Interviewer: How does a binder cover a greasy helical surface that has charged side chains all around it? That is the problem on this CsoR family transcriptional regulator from Pseudidiomarina.

The target sequence is MLMVSLPLELNMKHTVTPHSDILKTNLKQRLARIEGQVRGLQRLIENDTYCDDVLTQIASVQSALNGVAKKLLSQHMQTCVKQRLLAGDDAVLTELDTTIERLLKR

The starting minibinder is MSSSSSAAARREAEREMRRVEREMRRMERSGIDVSEYRKRFRVLLKLYELYTEDGDEDPEEFFRTLTDFMRILLERMRRAARRQ

Co-folded model of the target and the binder:
């Protein structure tokens, strides 16, 4: 005879966030492009490129990463956060605040 | 087209944000402690600001979701106010 319910610890842990194969492919492609941009930054530094031009490229990489983060965050809101909020688990907004603070720290 | 759809979704979210803010002020004038609702509203406001910065490609789904969250918050506030 097995227990009919999952352990409380398993239910309290963060579960995996399943994403569609389309979203995974899109995010991986964006990250691959960002990887190329970072390799380009290495070449700019090696070639003693004017510092302001290198910093401009760094800003471009940051913007691209922010786009990935926003896409993930929006999906998280539409799925996990919305479900927990509707179920009365408002602690999820505190978790989200922590995540936002990590994304915004400079 | 996508741009027009996103603008409408943004305006709807902004409308709901103003309704939450107005309800909070009304509850405060009535002596109700709104501190927890204000904390939650602040999180949602941070999200709004994050997605209204430059460079977002298509925020329509975000603004629709934000509208849902604001409505949930507003409903809870109004329920609490009715118990007064």
């Amino acid at each position: 005879m097995l227990m009919v319910s999952l352990p409380l610890e398993l239910n309290m842990k963060h579960t995996v966030t399943p994403h569609s194969d389309i979203l995974k492919t899109n995010l991986k492609q964006r990250l691959a492009r960002i990887e190329g941009q970072v390799r380009g930054l290495q070449r700019l530094i090696e070639n003693d490129t004017y510092c302001d031009d290198v910093l401009t490229q760094i800003a471009s990489v940051q913007s691209a990463l922010n786009g990935v983060a926003k896409k993930l965050l929006s999906q998280h809101m539409q799925t996990c956060v919305k479900q927990r909020l509707l179920a009365g688990d408002d602690a999820v907004l505190t978790e989200l605040d922590t995540t936002i603070e990590r994304l915004l720290k400079r | 087209m996508s741009s027009s759809s996103s603008a409408a979704a943004r305006r709807e979210a902004e409308r709901e944000m103003r309704r939450v803010e107005r309800e909070m002020r009304r509850m405060e004038r009535s002596g109700i402690d709104v501190s927890e609702y204000r904390k939650r509203f602040r999180v949602l406001l941070k999200l709004y600001e994050l997605y209204t910065e430059d460079g977002d490609e298509d925020p329509e789904e975000f603004f629709r979701t934000l509208t849902d969250f604001m409505r949930i918050l507003l409903e809870r506030m109004r329920r609490a106010a009715r118990r007064q």

Designer: It has to bury hydrocarbon without stranding those charges. Here the binder's second and third helices, and the loop between them, face the site. All the structures and outcomes are computed predictions, untested by experiment. Each mutant is compared with the template, the best design so far.

Interviewer: What does L50Y/E57Q do?

Designer: The score is essentially unchanged, so the template stays. On binder helix 2, Tyr50 keeps leucine's contacts with target Lys70 and Leu104 and adds Leu73 and Leu103. In the loop, Gln57 gives up the salt bridge to target Arg30. The effects may cancel.

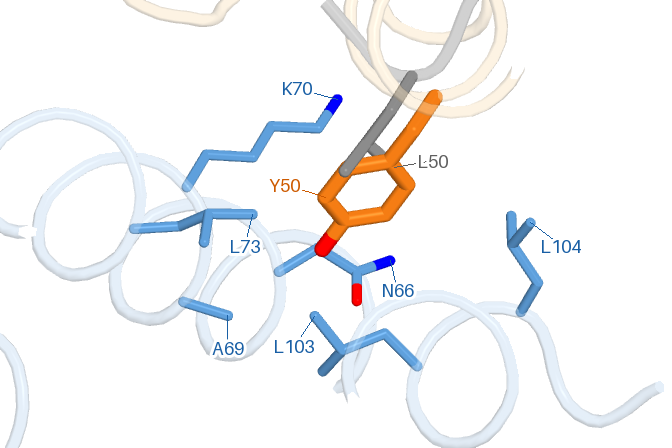
L50Y, with the old side chain gray, the new one orange and target residues, including Lys70, Leu73, Leu103 and Leu104, blue. Here and below, any dashes link polar atoms that lie close in one sampled model; the discussion ignores those that don't recur across predictions.

Interviewer: And R40N/Y51F?

Designer: A predicted gain, and it becomes the template. On helix 2, Asn40 still touches target Leu93 but lacks arginine's salt bridge to Asp90. Phe51 loses tyrosine's hydrogen bonding to the target backbone and adds packing against Leu73. A purely nonpolar ring may suit that spot, though either swap could be responsible.

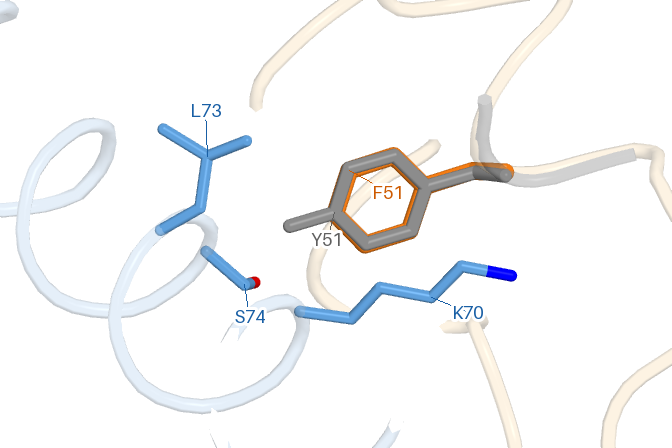
Y51F beside target Lys70, Leu73 and Ser74.

Interviewer: How does K39R/L47A/E53D fare?

Designer: It comes out level and is not kept. On helix 2, Leu47 touches target Leu73, Met77, Leu96 and Ile100, whereas alanine reaches only Met77. The binder's Val43 picks up Leu96, perhaps compensating. The other swaps remove only glancing contacts.

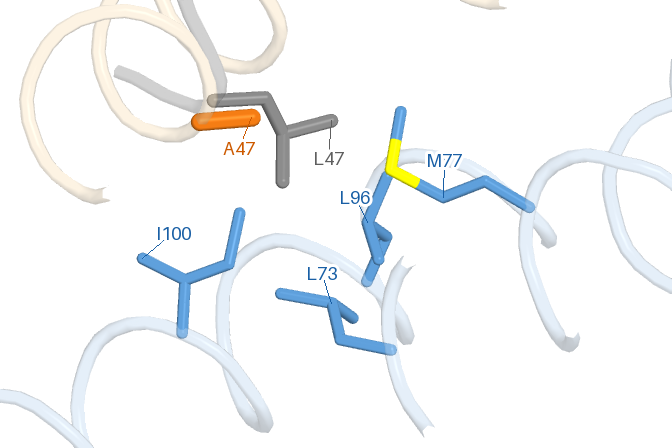
L47A with target Leu73, Met77, Leu96 and Ile100.

Interviewer: What about K46Q/T65N/D68Q?

Designer: That mutant is inferior by the score. Gln46, on helix 2, loses lysine's salt bridges to target Asp97 and Glu101. On helix 3, Gln68 reduces a salt bridge with target Lys82 to a hydrogen bond, and Asn65 lets go of Met77. Lost charge pairing is a plausible cause.

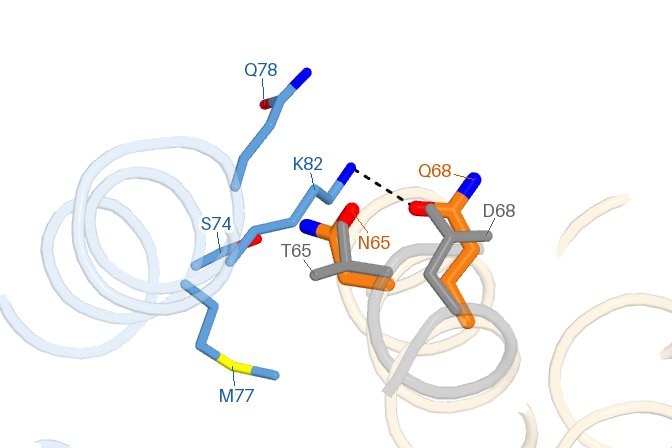
T65N/D68Q near target Met77, Gln78 and Lys82.

Interviewer: E36R on its own?

Designer: No real change, and the template stands. Glu36, on helix 2, has no steady target contact, and arginine only grazes target Asp90, so charge here appears to matter little.

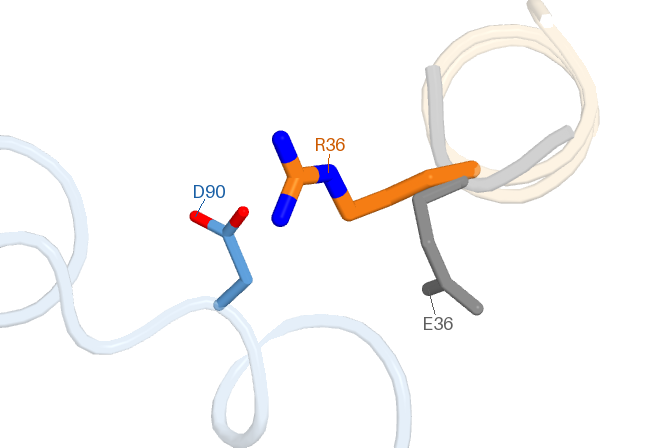
E36R and target Asp90.

Interviewer: Where does E53A/E57R/F69M land?

Designer: It is a predicted loss. In the loop, Ala53 sheds a faint contact, while Arg57 puts a positive charge beside target Arg30, probably turning attraction into repulsion. On helix 3, Met69 retains target Met77, Val81 and Leu85 but loses the ring's packing on Lys82.

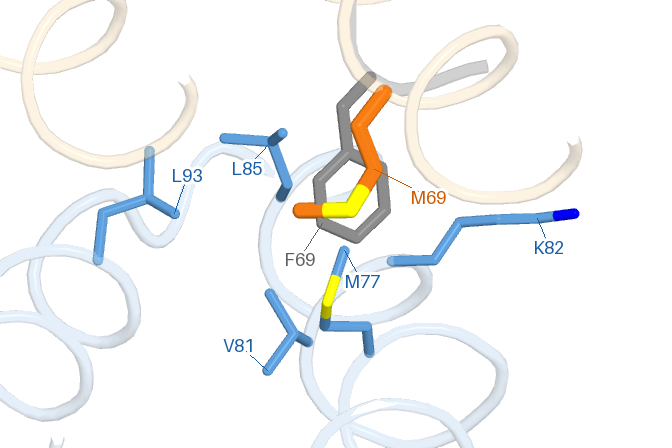
F69M with target Met77, Val81, Lys82 and Leu85.

Interviewer: And V43T/L50F/F62H?

Designer: Superior by the score, so all these swaps carry forward. Thr43, similar in shape to valine, adds a hydrogen bond to target Asp97. Where Leu50 touches just Lys70 in the outgoing template, Phe50 also spreads over target Ala69, Leu73, Leu103 and Leu104. On helix 3, His62 trades packing on target Met77 for Lys70 and a hydrogen bond to Ser74. Each looks chemically sensible, but their contributions can't be separated.

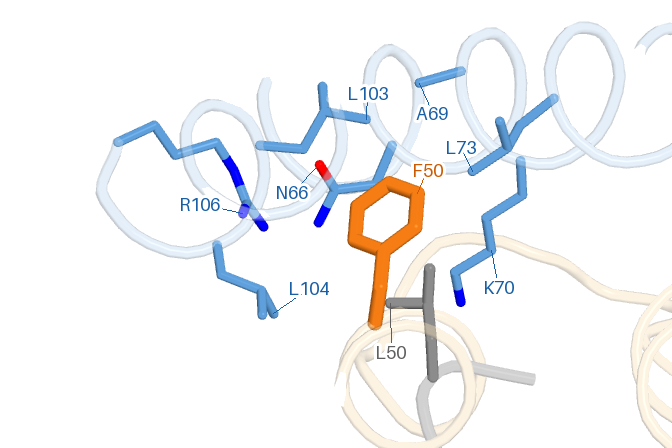
L50F among target Ala69, Lys70, Leu73, Leu103 and Leu104.

Interviewer: What happens with L47V?

Designer: It brings a predicted gain and joins the template. Valine keeps target Met77 and Ile100 but releases Leu73. The binder's Phe51 now takes up Leu73, while its Lys46 and Phe50 reach Ile100. I infer that the shorter side chain lets its neighbors settle more closely.

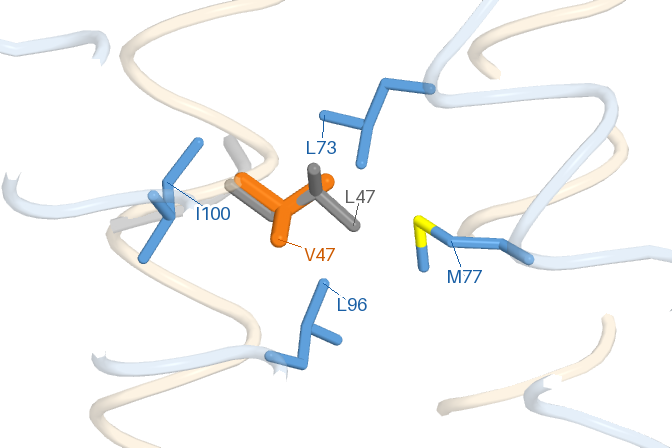
L47V facing target Leu73, Met77, Leu96 and Ile100.

Interviewer: How about E53I?

Designer: The score barely moves, and the swap is dropped. This loop residue hydrogen-bonds to target Lys70 through its backbone, which isoleucine does too. The binder's Asp56 gains contact with target Ser63, while its Glu61 loses Lys71 and Ser74.

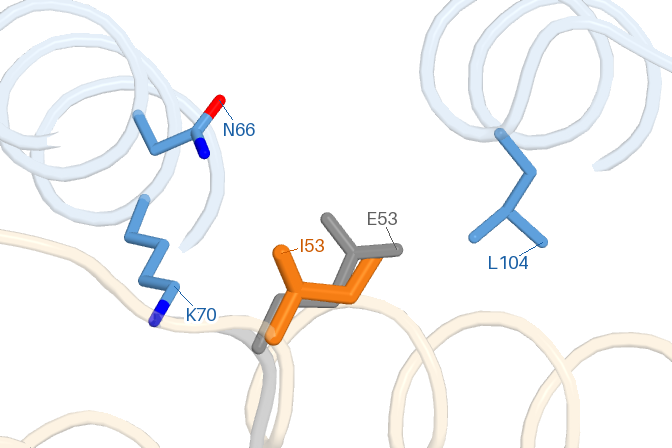
E53I near target Asn66, Lys70 and Leu104.

Interviewer: What comes of K39N/E57G/F69E?

Designer: A loss is predicted. Glu69 no longer covers target Val81 and Leu85, and brings a charge to a nonpolar patch, which is probably costly. Gly57 also forfeits the bridge to target Arg30. Asn39 gives up very little.

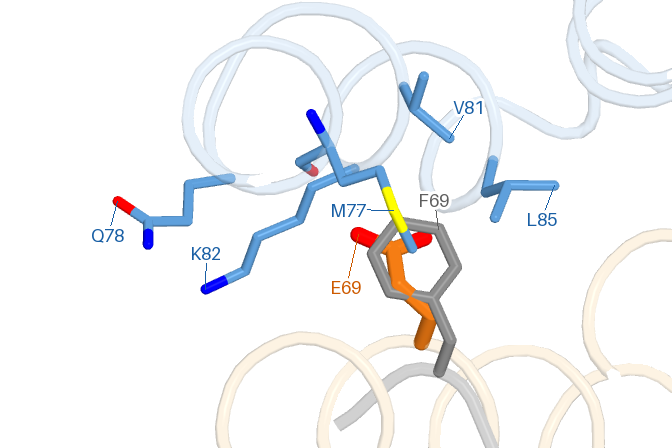
F69E beside target Met77, Val81, Lys82 and Leu85.

Interviewer: And F50V/T65L?

Designer: Far inferior by the score. Val50 holds only target Leu73 and Leu104 from the broad patch under phenylalanine, and the adjacent Phe51 loses target Lys70. Leu65 adds packing on target Ser74 but cannot make threonine's hydrogen bond to Gln78. An underfilled pocket and a missing polar contact could both contribute.

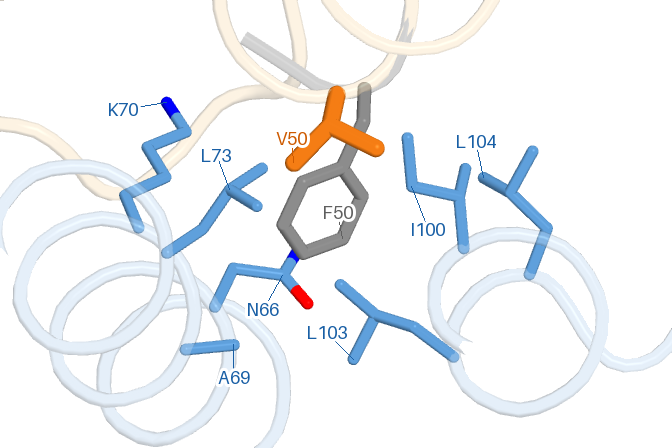
F50V with target Lys70, Leu73, Ile100, Leu103 and Leu104.

Interviewer: What is the result for K46L/E57I?

Designer: A large predicted loss. Leu46 still lies against target Ile100 and Leu104, and Ile57 touches target Arg30, Gly67 and Lys71. But the salt bridges to Asp97, Glu101 and Arg30 are gone. Hydrocarbon seems a poor substitute where the target offers charged partners.

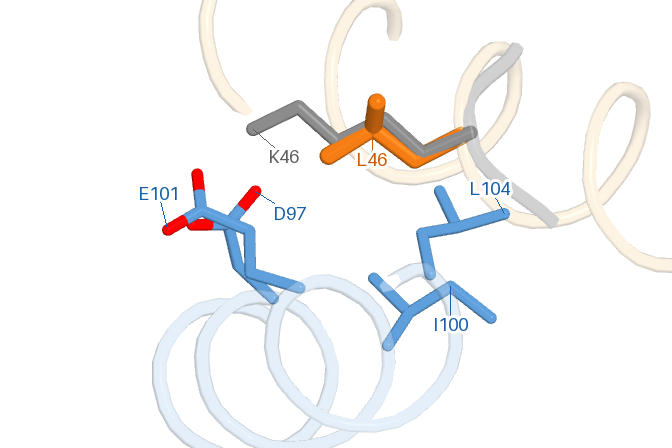
K46L with target Asp97, Ile100, Glu101 and Leu104.

Interviewer: Does I72K change anything?

Designer: Yes, it is inferior by the score. On helix 3, Ile72 rests on target Leu85 and Leu86. Lysine leaves both and lies against target Lys82, whose salt bridge to the binder's Asp68 disappears. This single swap suggests that the leucines need a nonpolar cover.

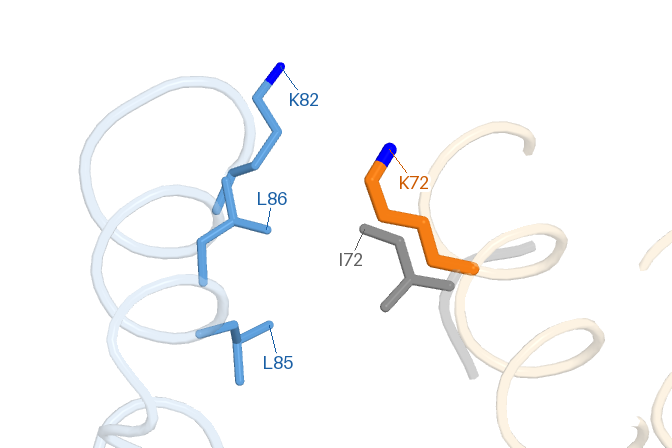
I72K near target Lys82, Leu85 and Leu86.

Interviewer: And F51R/D54E/E61N?

Designer: The predicted loss is large. Arg51 scarcely reaches target Lys70 and abandons Leu73. In the loop, the longer Glu54 loses aspartate's hydrogen bonds to target Ser63 and Asn66. On helix 3, Asn61 drops the salt bridge to target Lys71. With so much disturbed, no swap can be singled out.

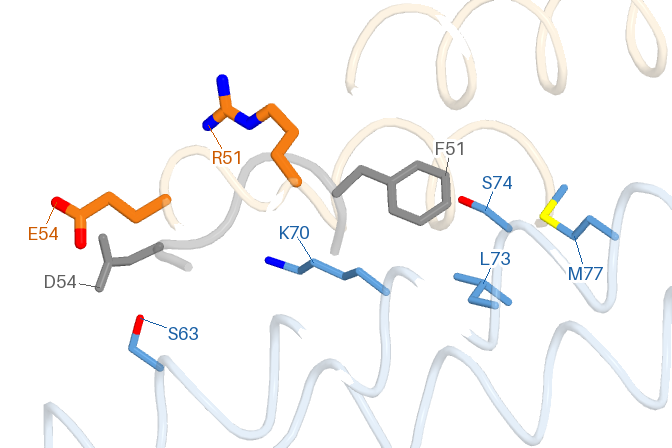
F51R/D54E with target Ser63, Lys70, Leu73 and Ser74.

Interviewer: How does E49D/D56N/I72L compare?

Designer: It is inferior to the template by the score. The shorter Asp49, on helix 2, nearly loses target Leu104, and Asn56 in the loop exchanges one faint contact for another. Leu72, like lysine, leaves target Leu85 and Leu86 for Lys82. That hints that isoleucine's shape matters as well as its greasiness.

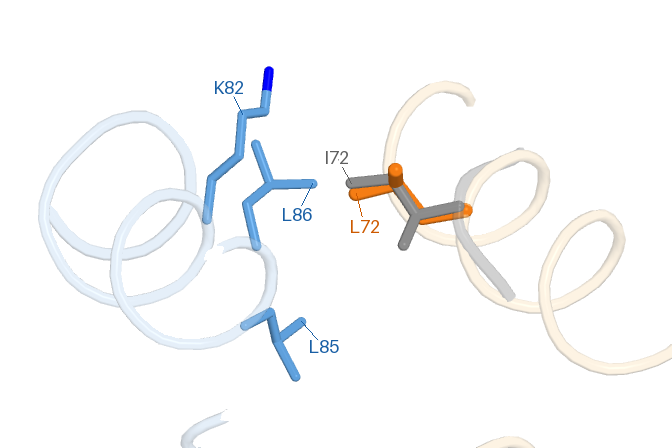
I72L beside target Lys82, Leu85 and Leu86.

Interviewer: What about K39R/V47I/E57H?

Designer: This gives a predicted loss. Ile47 keeps valine's contacts and adds target Leu96, so its contacts don't explain the decline, though crowding is conceivable. His57 exchanges the bridge to target Arg30 for a hydrogen bond to Lys70, possibly a poor trade. Arg39 has no steady partner.

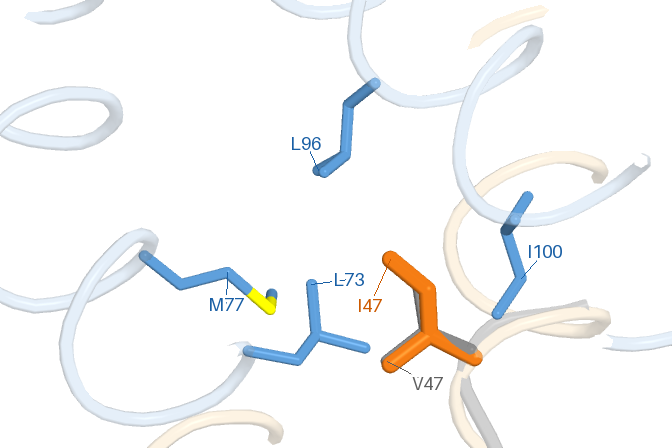
V47I with target Met77, Leu96 and Ile100.

Interviewer: And F50E/E53W/D54L?

Designer: By the score it is far inferior. Glu50 retains only target Leu104, placing a carboxylate by a largely nonpolar pocket. Trp53 loses the backbone hydrogen bond to target Lys70. Leu54 packs against that lysine but surrenders the bonds to Ser63 and Asn66. Both the pocket and the loop's anchoring probably suffer.

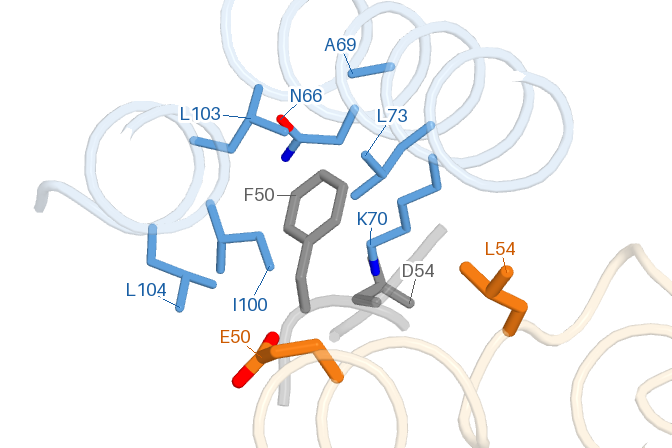
F50E/D54L near target Asn66, Lys70, Leu73 and Leu104.

Interviewer: Which design is best overall?

Designer: The template carrying R40N/V43T/L47V/L50F/Y51F/F62H. It is far superior to the start by the score, and its interface is predicted with confidence.

Its sequence is MSSSSSAAARREAEREMRRVEREMRRMERSGIDVSEYRKNFRTLLKVYEFFTEDGDEDPEEHFRTLTDFMRILLERMRRAARRQ

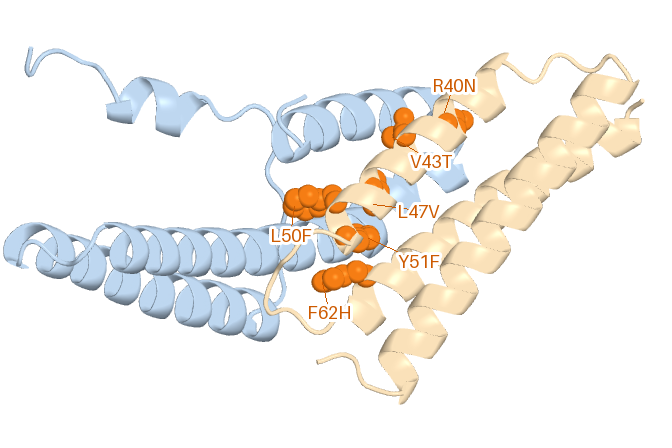
The final complex, with the target pale blue, the binder pale orange and side chains that differ from the start as orange spheres.

Interviewer: So what does this target want from a binder?

Designer: The predictions favor a shaped nonpolar core: phenylalanines at binder positions 50 and 51 around target Leu73, a compact valine at 47 against target Met77 and Ile100, and the binder's Phe69 and Ile72 over target Val81, Leu85 and Leu86.

Around that core they favor matched charges, pairing binder Lys46 with target Asp97 and Glu101, Glu57 with Arg30, Glu61 with Lys71, and Asp68 with Lys82. The binder's Thr43, Asp54, His62 and Thr65 supply hydrogen bonds. Most of these preferences come from combined swaps, so the evidence is firmest at positions 47 and 72, while 36 and 53 look tolerant.

The predictions argue against charging the core, shrinking the ring at 50, placing a positive charge beside target Arg30, or trading salt bridges for extra hydrocarbon.